The target is a protein of the formamidopyrimidine-DNA glycosylase N-terminal domain superfamily, from Gammaproteobacteria.

Target sequence: MPELPEVETTRRGVEPHVKDQRVKRLLVREGRLRWPIPPDLPGLLQGQRIERVERRAKYLLFHTAAGALLVHLGMSGSLRLVPPSQQPARHDHFDIELAGGNVLRYNDPRRFGCCLWVAHGESHALLENLGP

Starting minibinder sequence: QSEEERIELAVKILMANRTAVQDREMRKEMIAMFANLLGADYKKVEKGFNKELKKAEKEEAKRKKQ

Backbone model:
Amino acid sequence: MPELPEVETTRRGVEPHVKDQRVKRLLVREGRLRWPIPPDLPGLLQGQRIERVERRAKYLLFHTAAGALLVHLGMSGSLRLVPPSQQPARHDHFDIELAGGNVLRYNDPRRFGCCLWVAHGESHALLENLGP
Amino acid sequence: QSEEERIELAVKILMANRTAVQDREMRKEMIAMFANLLGADYKKVEKGFNKELKKAEKEEAKRKKQ
């Protein structure tokens, strides 16, 4: 189960490769998680530049000018950078394809994580209510 | 931050994700998550969310008739 140190390791490992990159596409392979990945989320994220990756408690926030992608790893989730040639595996739920060529891939065999959207004005208020 | 402000925030976040919670039970679960996360009453968040859903439905219907 991802604990705070592992979530922070994920944030640290991911951010240098996604910061200031535009999202080419959010490709949803398996939308079933704790909630279905919102069907309109690919359209909301496409073309957005990721400004930074922030962690609050066990949540990861990928900030853009339009809002933030909110990801929780749940009990079995992992988020890692892969080259575009890496074949997807069972339980790979979604890919964030970046303009620079790398892919941020989410895998969650137990499906307890989440992938949701927070509109721009709400992202700051949400962080004020989460722990460090 | 008052409970009313936390309820309003929860409702705004739920509205941004409303297409993922059209199933009644999944909707209840997401309401419960954000109500708990923000320290707000479940029933008040649910009521506020349902109110905003109805408002959005009316606005969409008005736009289609123009």
């Amino acid at each position: 189960m991802p604990e705070l140190p592992e979530v922070e390791t994920t944030r640290r490992g991911v951010e240098p490769h996604v910061k200031d990159q535009r999202v080419k596409r959010l490709l949803v392979r398996e939308g079933r998680l704790r909630w279905p990945i919102p069907p309109d989320l690919p359209g909301l994220l496409q073309g957005q530049r990721i400004e930074r990756v922030e962690r609050r408690a066990k949540y990861l926030l990928f900030h853009t000018a339009a809002g933030a992608l909110l990801v929780h790893l749940g009990m079995s989730g992992s988020l890692r950078l892969v080259p575009p040639s890496q074949q997807p595996a069972r339980h790979d739920h979604f890919d964030i394809e970046l303009a620079g060529g790398n892919v941020l891939r989410y895998n969650d065999p137990r499906r307890f994580g989440c992938c949701l959207w927070v509109a721009h004005g709400e992202s700051h208020a949400l962080l004020e209510n989460l722990g460090p | 931050q008052s409970e009313e402000e936390r309820i309003e925030l929860a409702v705004k976040i739920l509205m941004a994700n409303r297409t993922a919670v059209q199933d009644r039970e999944m909707r209840k679960e997401m309401i419960a998550m954000f109500a708990n996360l923000l320290g707000a009453d479940y029933k008040k968040v649910e009521k506020g969310f349902n109110k905003e859903l109805k408002k959005a439905e009316k606005e969409e219907a008005k736009r289609k008739k123009q």

Every structure and outcome described here is a computed prediction, and none has been measured.

## Variant 1: Lys58→Ala

The Lys58→Ala substitution is predicted to leave affinity for the target about unchanged. Position 58 lies on the binder's third helix, where neither lysine nor alanine keeps a lasting contact with the target, so removing the charge presumably costs the interface little. The starting design remains the current lead.

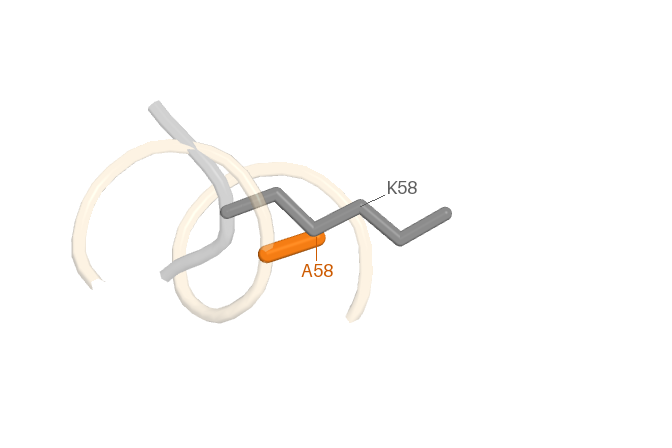
Close-up of Lys58→Ala, with the old side chain gray and the new one orange; target residues, blue in other close-ups, are too distant to be drawn. Dashes in these pictures mark polar contacts in a single prediction; only those that persist from model to model count as bonds in the text.

## Variant 2: Leu37→Val

With Leu37→Val, the binder is predicted to bind the target far more tightly. On the second helix, leucine rests against target Tyr59 and Leu130, whereas the shorter valine keeps only Leu130. A lost contact does not explain a gain, though the smaller hydrophobic group may fit with less crowding. This variant becomes the current lead.

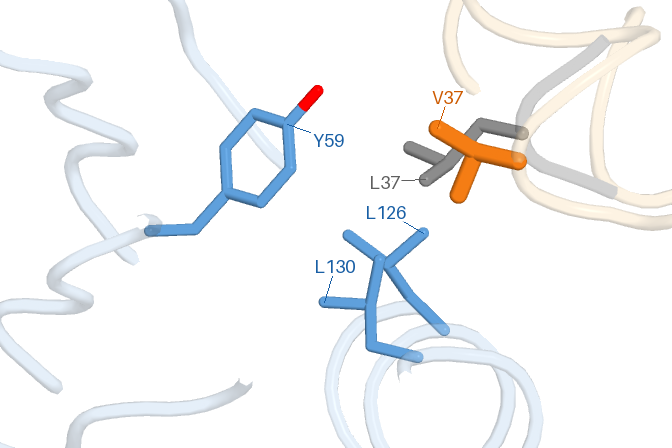
Leu37→Val beside target Tyr59, Leu126 and Leu130.

## Variant 3: Ile13→Phe

Once Ile13→Phe is made, the binder is expected to grip the target much more loosely than the current lead does. Ile13, on the first helix, nestles among target Val118, Glu122 and Leu126. With phenylalanine, the binder can no longer be placed reliably, which suggests that the rigid ring is too bulky for this space. Isoleucine stays.

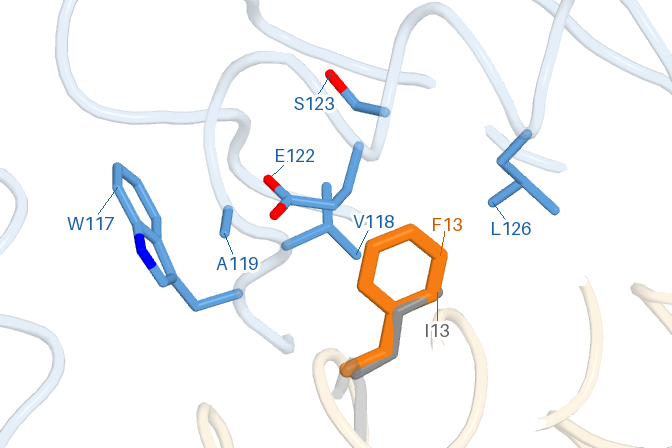
Ile13→Phe among target residues including Val118, Glu122 and Leu126.

## Variant 4: Met33→Pro and Phe34→Tyr

Carrying Met33→Pro and Phe34→Tyr in its second helix, the binder is predicted to attach less firmly. Proline keeps methionine's contact with target Trp35 and adds Leu116. Tyrosine retains target Leu116 but gives up Leu70 and hydrogen-bonds to the backbone of Trp117.

The whole binder shifts. Its Glu29 gains a salt bridge to target Arg32, among other new contacts, while its Leu9 and Lys12 leave target Glu122. Proline may distort the helix, or the added hydroxyl may suit a hydrophobic patch poorly. The two effects cannot be separated, and neither substitution is kept.

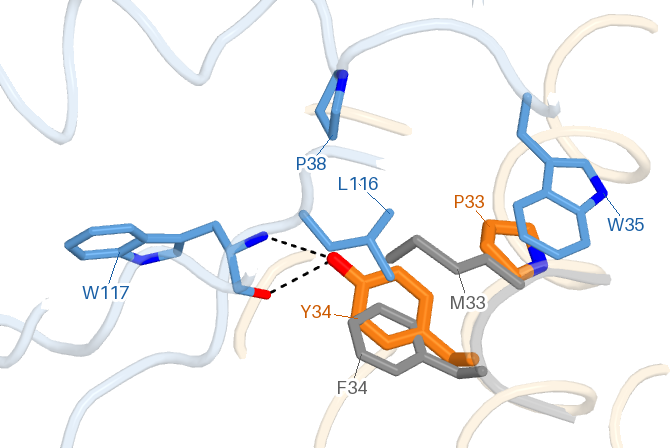
Met33→Pro and Phe34→Tyr near target Trp35, Pro38, Leu116 and Trp117, with the old binder laid onto the new pose.

## Variant 5: Ala20→Glu

For this binder, Ala20→Glu is predicted to hinder binding severely. The methyl group of Ala20, on the first helix, sits against target Pro38, and the glutamate variant has no dependable binding position. A longer, charged side chain probably fits badly against that nonpolar ring. The current lead keeps alanine.

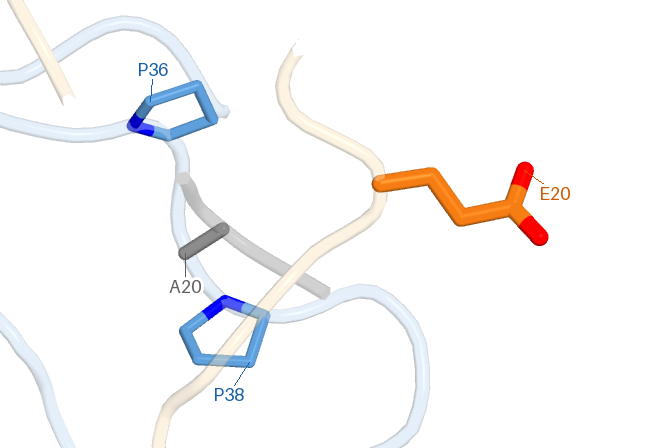
Ala20→Glu near target Pro36 and Pro38, with the variant laid onto the earlier design's pose.

## Variant 6: Asn17→His and Met33→Arg

The variant with Asn17→His and Met33→Arg is computed to bind far less strongly than the current lead. Asn17, on the first helix, lies against target Leu116 and Trp117 and hydrogen-bonds to the latter's backbone, while binder Met33 leans on target Trp35. After the change, the arrangement of the complex is uncertain. Histidine may miss the hydrogen bond, or arginine may bring charge into a nonpolar contact. Both are dropped.

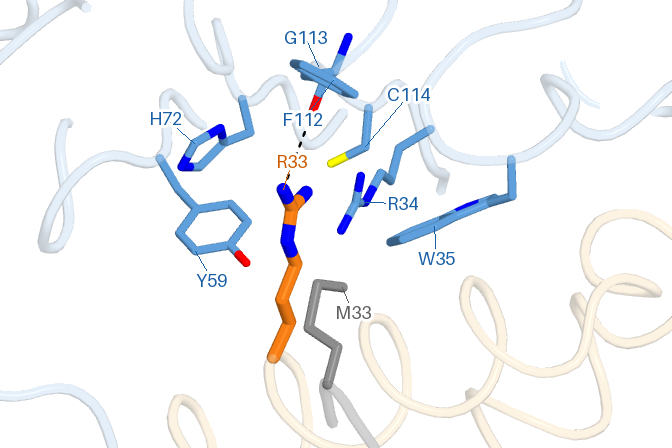
Met33→Arg with target residues including Arg34, Trp35, Tyr59 and Phe112.

## Variant 7: Arg6→Trp

The Arg6→Trp substitution compromises predicted affinity for the target. Arg6, on the first helix, only grazes target Asn129, and tryptophan finds no regular partner. The hydrogen bond from binder Gln1 to Asn129 also disappears, so the cost may be indirect. Arginine is retained.

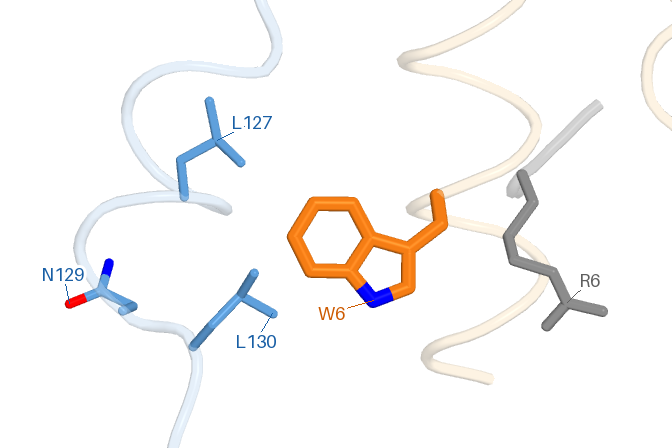
Arg6→Trp near target Leu127, Asn129 and Leu130.

## Variant 8: Ala20→Ile and Leu38→Val

With Ala20→Ile and Leu38→Val, the modelled binder holds the target far less tightly. Isoleucine reaches target Pro36 as well as Pro38. On the second helix, Leu38 sits against target Leu126 and Asn129, but valine merely brushes Leu126 and Leu130. Although some contacts form elsewhere, binder Gln1 loses its hydrogen bond and binder Asn17 its packing against target Leu116 and Trp117. Extra bulk at 20, shorter reach at 38, or both could be responsible. The current lead stands.

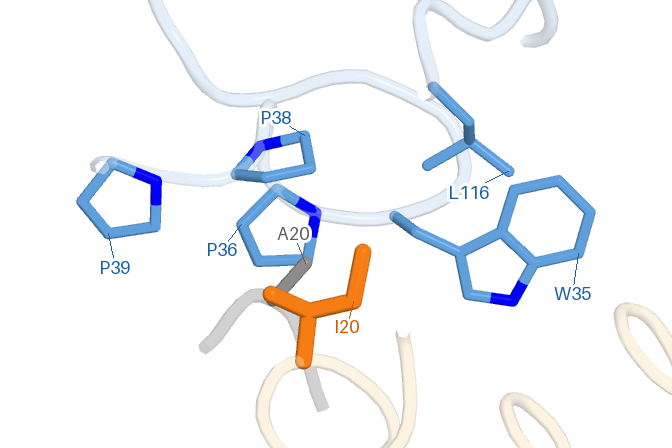
Ala20→Ile with target Trp35, Pro36, Pro38, Pro39 and Leu116.

## Variant 9: Ala20→Leu and Leu38→Phe

Once Ala20→Leu and Leu38→Phe are made, the predicted grip is much looser than the current lead's. The original residues meet target Pro38 at one site and Leu126 and Asn129 at the other, but the variant cannot be positioned with any certainty. Both replacements are hydrophobic and larger, which points to crowding without showing where. Neither is carried forward.

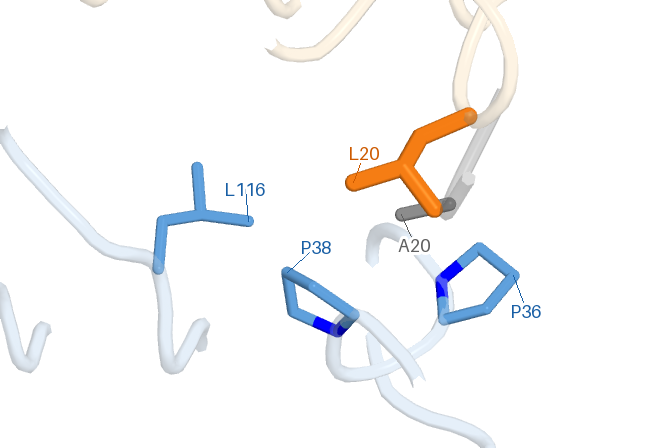
Ala20→Leu beside target Pro36, Pro38 and Leu116.

## Variant 10: Leu38→Ala

Carrying Leu38→Ala alone, the binder is expected to attach far less firmly. No well-defined complex emerges. Alanine favors helices but probably cannot fill the space that leucine occupies against target Leu126 and Asn129. This single substitution shows that position 38 matters in its own right, and leucine stays.

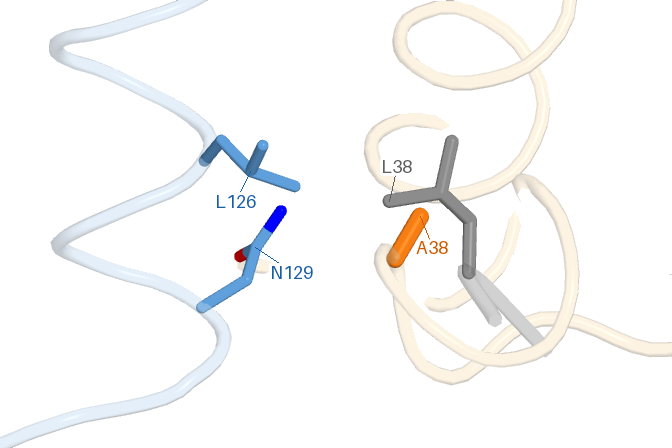
Leu38→Ala next to target Leu126 and Asn129.

## Variant 11: Leu38→Thr

For this binder, Leu38→Thr hinders predicted binding. Shorter and more polar than leucine, threonine loses target Leu126 and only skims Asn129. The penalty is smaller than alanine's, perhaps because threonine fills more of the vacated space. The current lead is unchanged.

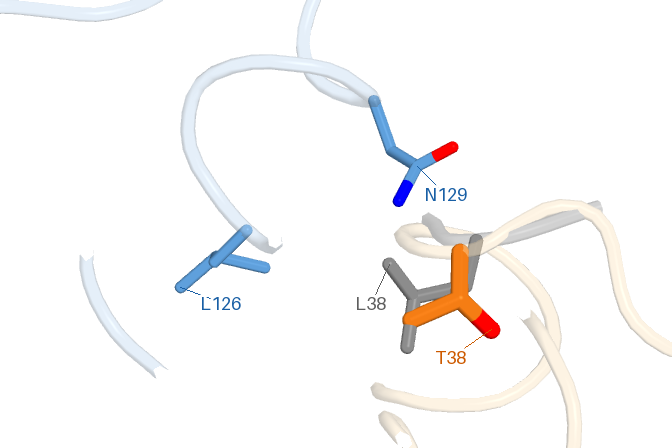
Leu38→Thr next to target Leu126 and Asn129.

## Variant 12: Met26→Tyr

The Met26→Tyr variant is predicted to bind more strongly than the current lead. At this second-helix position, both residues lie against target Trp35 and Pro36 and make a backbone hydrogen bond to Trp35. Since the partners are the same, the gain may come from fit: a flat aromatic ring can cover tryptophan and proline well, and has less flexibility to lose than methionine. Tyr26 joins Val37 in the current lead.

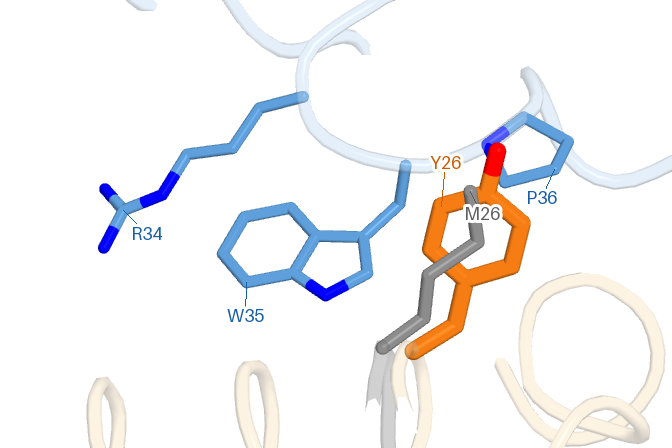
Met26→Tyr with target Arg34, Trp35 and Pro36.

## Variant 13: Gln1→Ile

The Gln1→Ile substitution lowers computed affinity for the target. At the binder's N-terminus, glutamine hydrogen-bonds to target Asn129. Isoleucine has a nonpolar side chain and makes only a glancing contact there. Binder Arg6 picks up a hydrogen bond to Asn129, but this apparently does not compensate. Glutamine is kept.

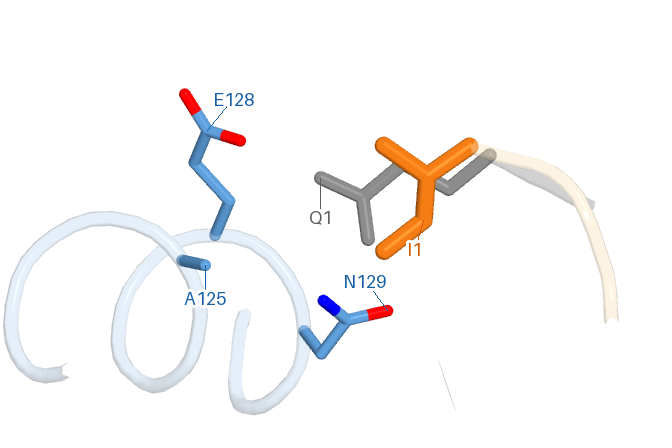
Gln1→Ile near target Ala125, Glu128 and Asn129.

## Variant 14: Leu9→Asp and Phe34→Arg

With Leu9→Asp and Phe34→Arg, the binder is predicted to bind much less tightly. Leu9, on the first helix, touches target Glu122 and Ala125, while binder Phe34 covers target Leu70 and Leu116. The variant has no trustworthy placement. Aspartate could repel Glu122, and arginine could bury a charge between leucines, so either might account for the loss. Both are discarded.

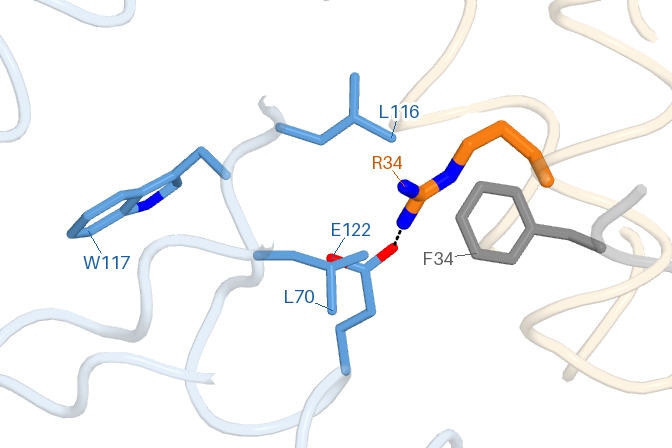
Phe34→Arg with target Leu70, Leu116, Trp117 and Glu122.

## Variant 15: Thr19→Arg

Once Thr19→Arg is made, the binder is expected to hold the target far more loosely than the current lead does. Thr19, on the first helix, contacts target Pro39 and hydrogen-bonds to Asp40. Arginine might seem a natural partner for that aspartate, yet no clear binding mode results. The site probably suits a short polar group better than a long charged one. Threonine remains.

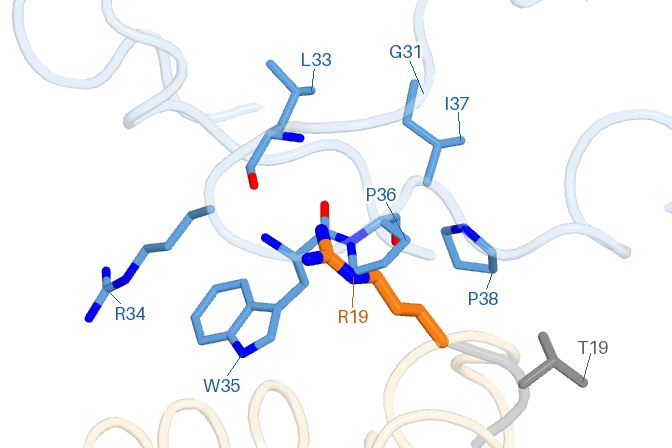
Thr19→Arg near target residues including Arg34, Trp35, Pro36 and Pro38, with the variant laid onto the earlier design's pose.

## Variant 16: Ala16→Asn and Tyr26→Glu

Carrying Ala16→Asn and Tyr26→Glu, the binder is predicted to attach much less firmly. Ala16, on the first helix, scarcely reaches target Trp117, whereas asparagine hydrogen-bonds to target Glu122. Meanwhile, binder Lys12 and Thr19 lose their packing against target Glu122 and Asp40, respectively. Glu26 keeps tyrosine's partners, target Trp35 and Pro36, but sets a charge beside their rings. Either change could be costly, and neither is adopted.

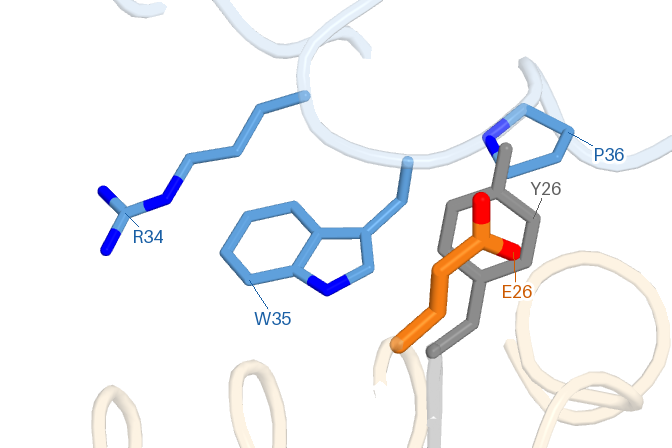
Tyr26→Glu with target Arg34, Trp35 and Pro36.

## Variant 17: Glu25→Lys and Glu29→Asp

For this binder, Glu25→Lys and Glu29→Asp together are predicted to help binding. Both lie on the second helix. Aspartate preserves the contact of Glu29 with target Trp35 and adds a salt bridge to target Arg34, while position 25 has no persistent partner before or after. The shorter acid may place its charge better, although a contribution from lysine cannot be excluded. Both substitutions enter the current lead.

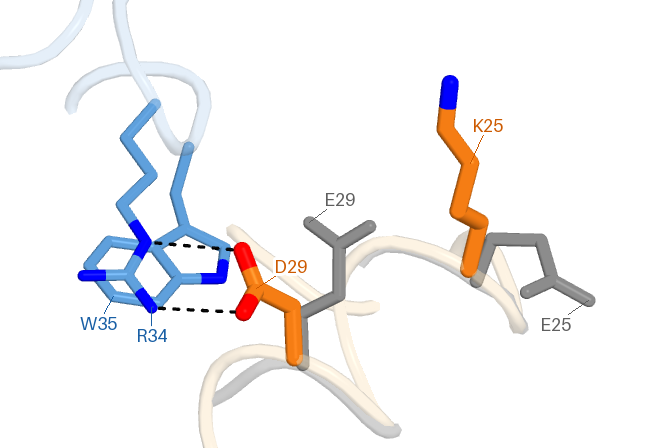
Glu25→Lys and Glu29→Asp with target Arg34 and Trp35.

## Variant 18: Ala16→Gly

The Ala16→Gly variant is computed to bind about as strongly as the current lead. Glycine gives up the faint contact with target Trp117, and binder Asn17 loses touch with target Pro38. Both contacts seem dispensable, but with nothing gained, alanine stays.

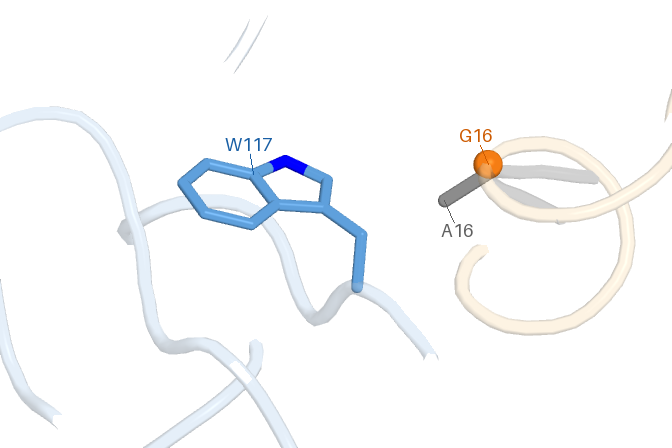
Ala16→Gly beside target Trp117.

## What this target wants from a binder

The best design is variant 17, which carries Glu25→Lys, Met26→Tyr, Glu29→Asp and Leu37→Val. It is predicted to bind far more strongly than the starting design, and its interface is modelled with confidence.

Final sequence: QSEEERIELAVKILMANRTAVQDRKYRKDMIAMFANVLGADYKKVEKGFNKELKKAEKEEAKRKKQ

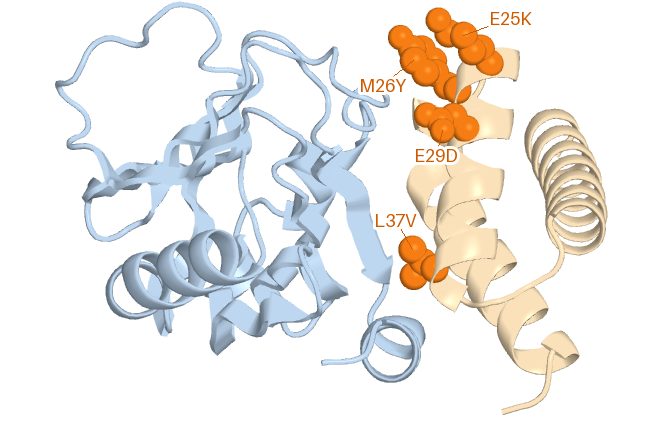
The whole final complex, with the target pale blue, the binder pale orange and the side chains that differ from the start as orange spheres.

The predictions favor hydrophobic side chains of closely matched size. On the binder, these are Ile13 against target Val118 and Leu126, Val37 against Leu130, and Leu38 against Leu126 and Asn129. Binder Phe34 covers target Leu70 and Leu116, though it is never varied alone. Around target Trp35, the favored binder offers an aromatic Tyr26, nonpolar Met30 and Met33, and an acidic Asp29 that also reaches target Arg34.

Polar binder residues complete the modelled interface: Gln1 bonds to target Asn129, Asn17 to the backbone of Trp117, and the short Thr19 to Asp40. Binder position 20, facing target Pro38, fares best as a small alanine.

The predictions argue against added bulk at binder positions 13 and 20, a shorter side chain at 38, arginine at 19, and hydrophobic replacements at 1 and 6. Paired substitutions also cast doubt on proline in the second helix and on charges at 9, 26, 33 and 34. Above all, the predictions favor side chains that fit their sites, since a new contact or hydrogen bond is no guarantee of a better design.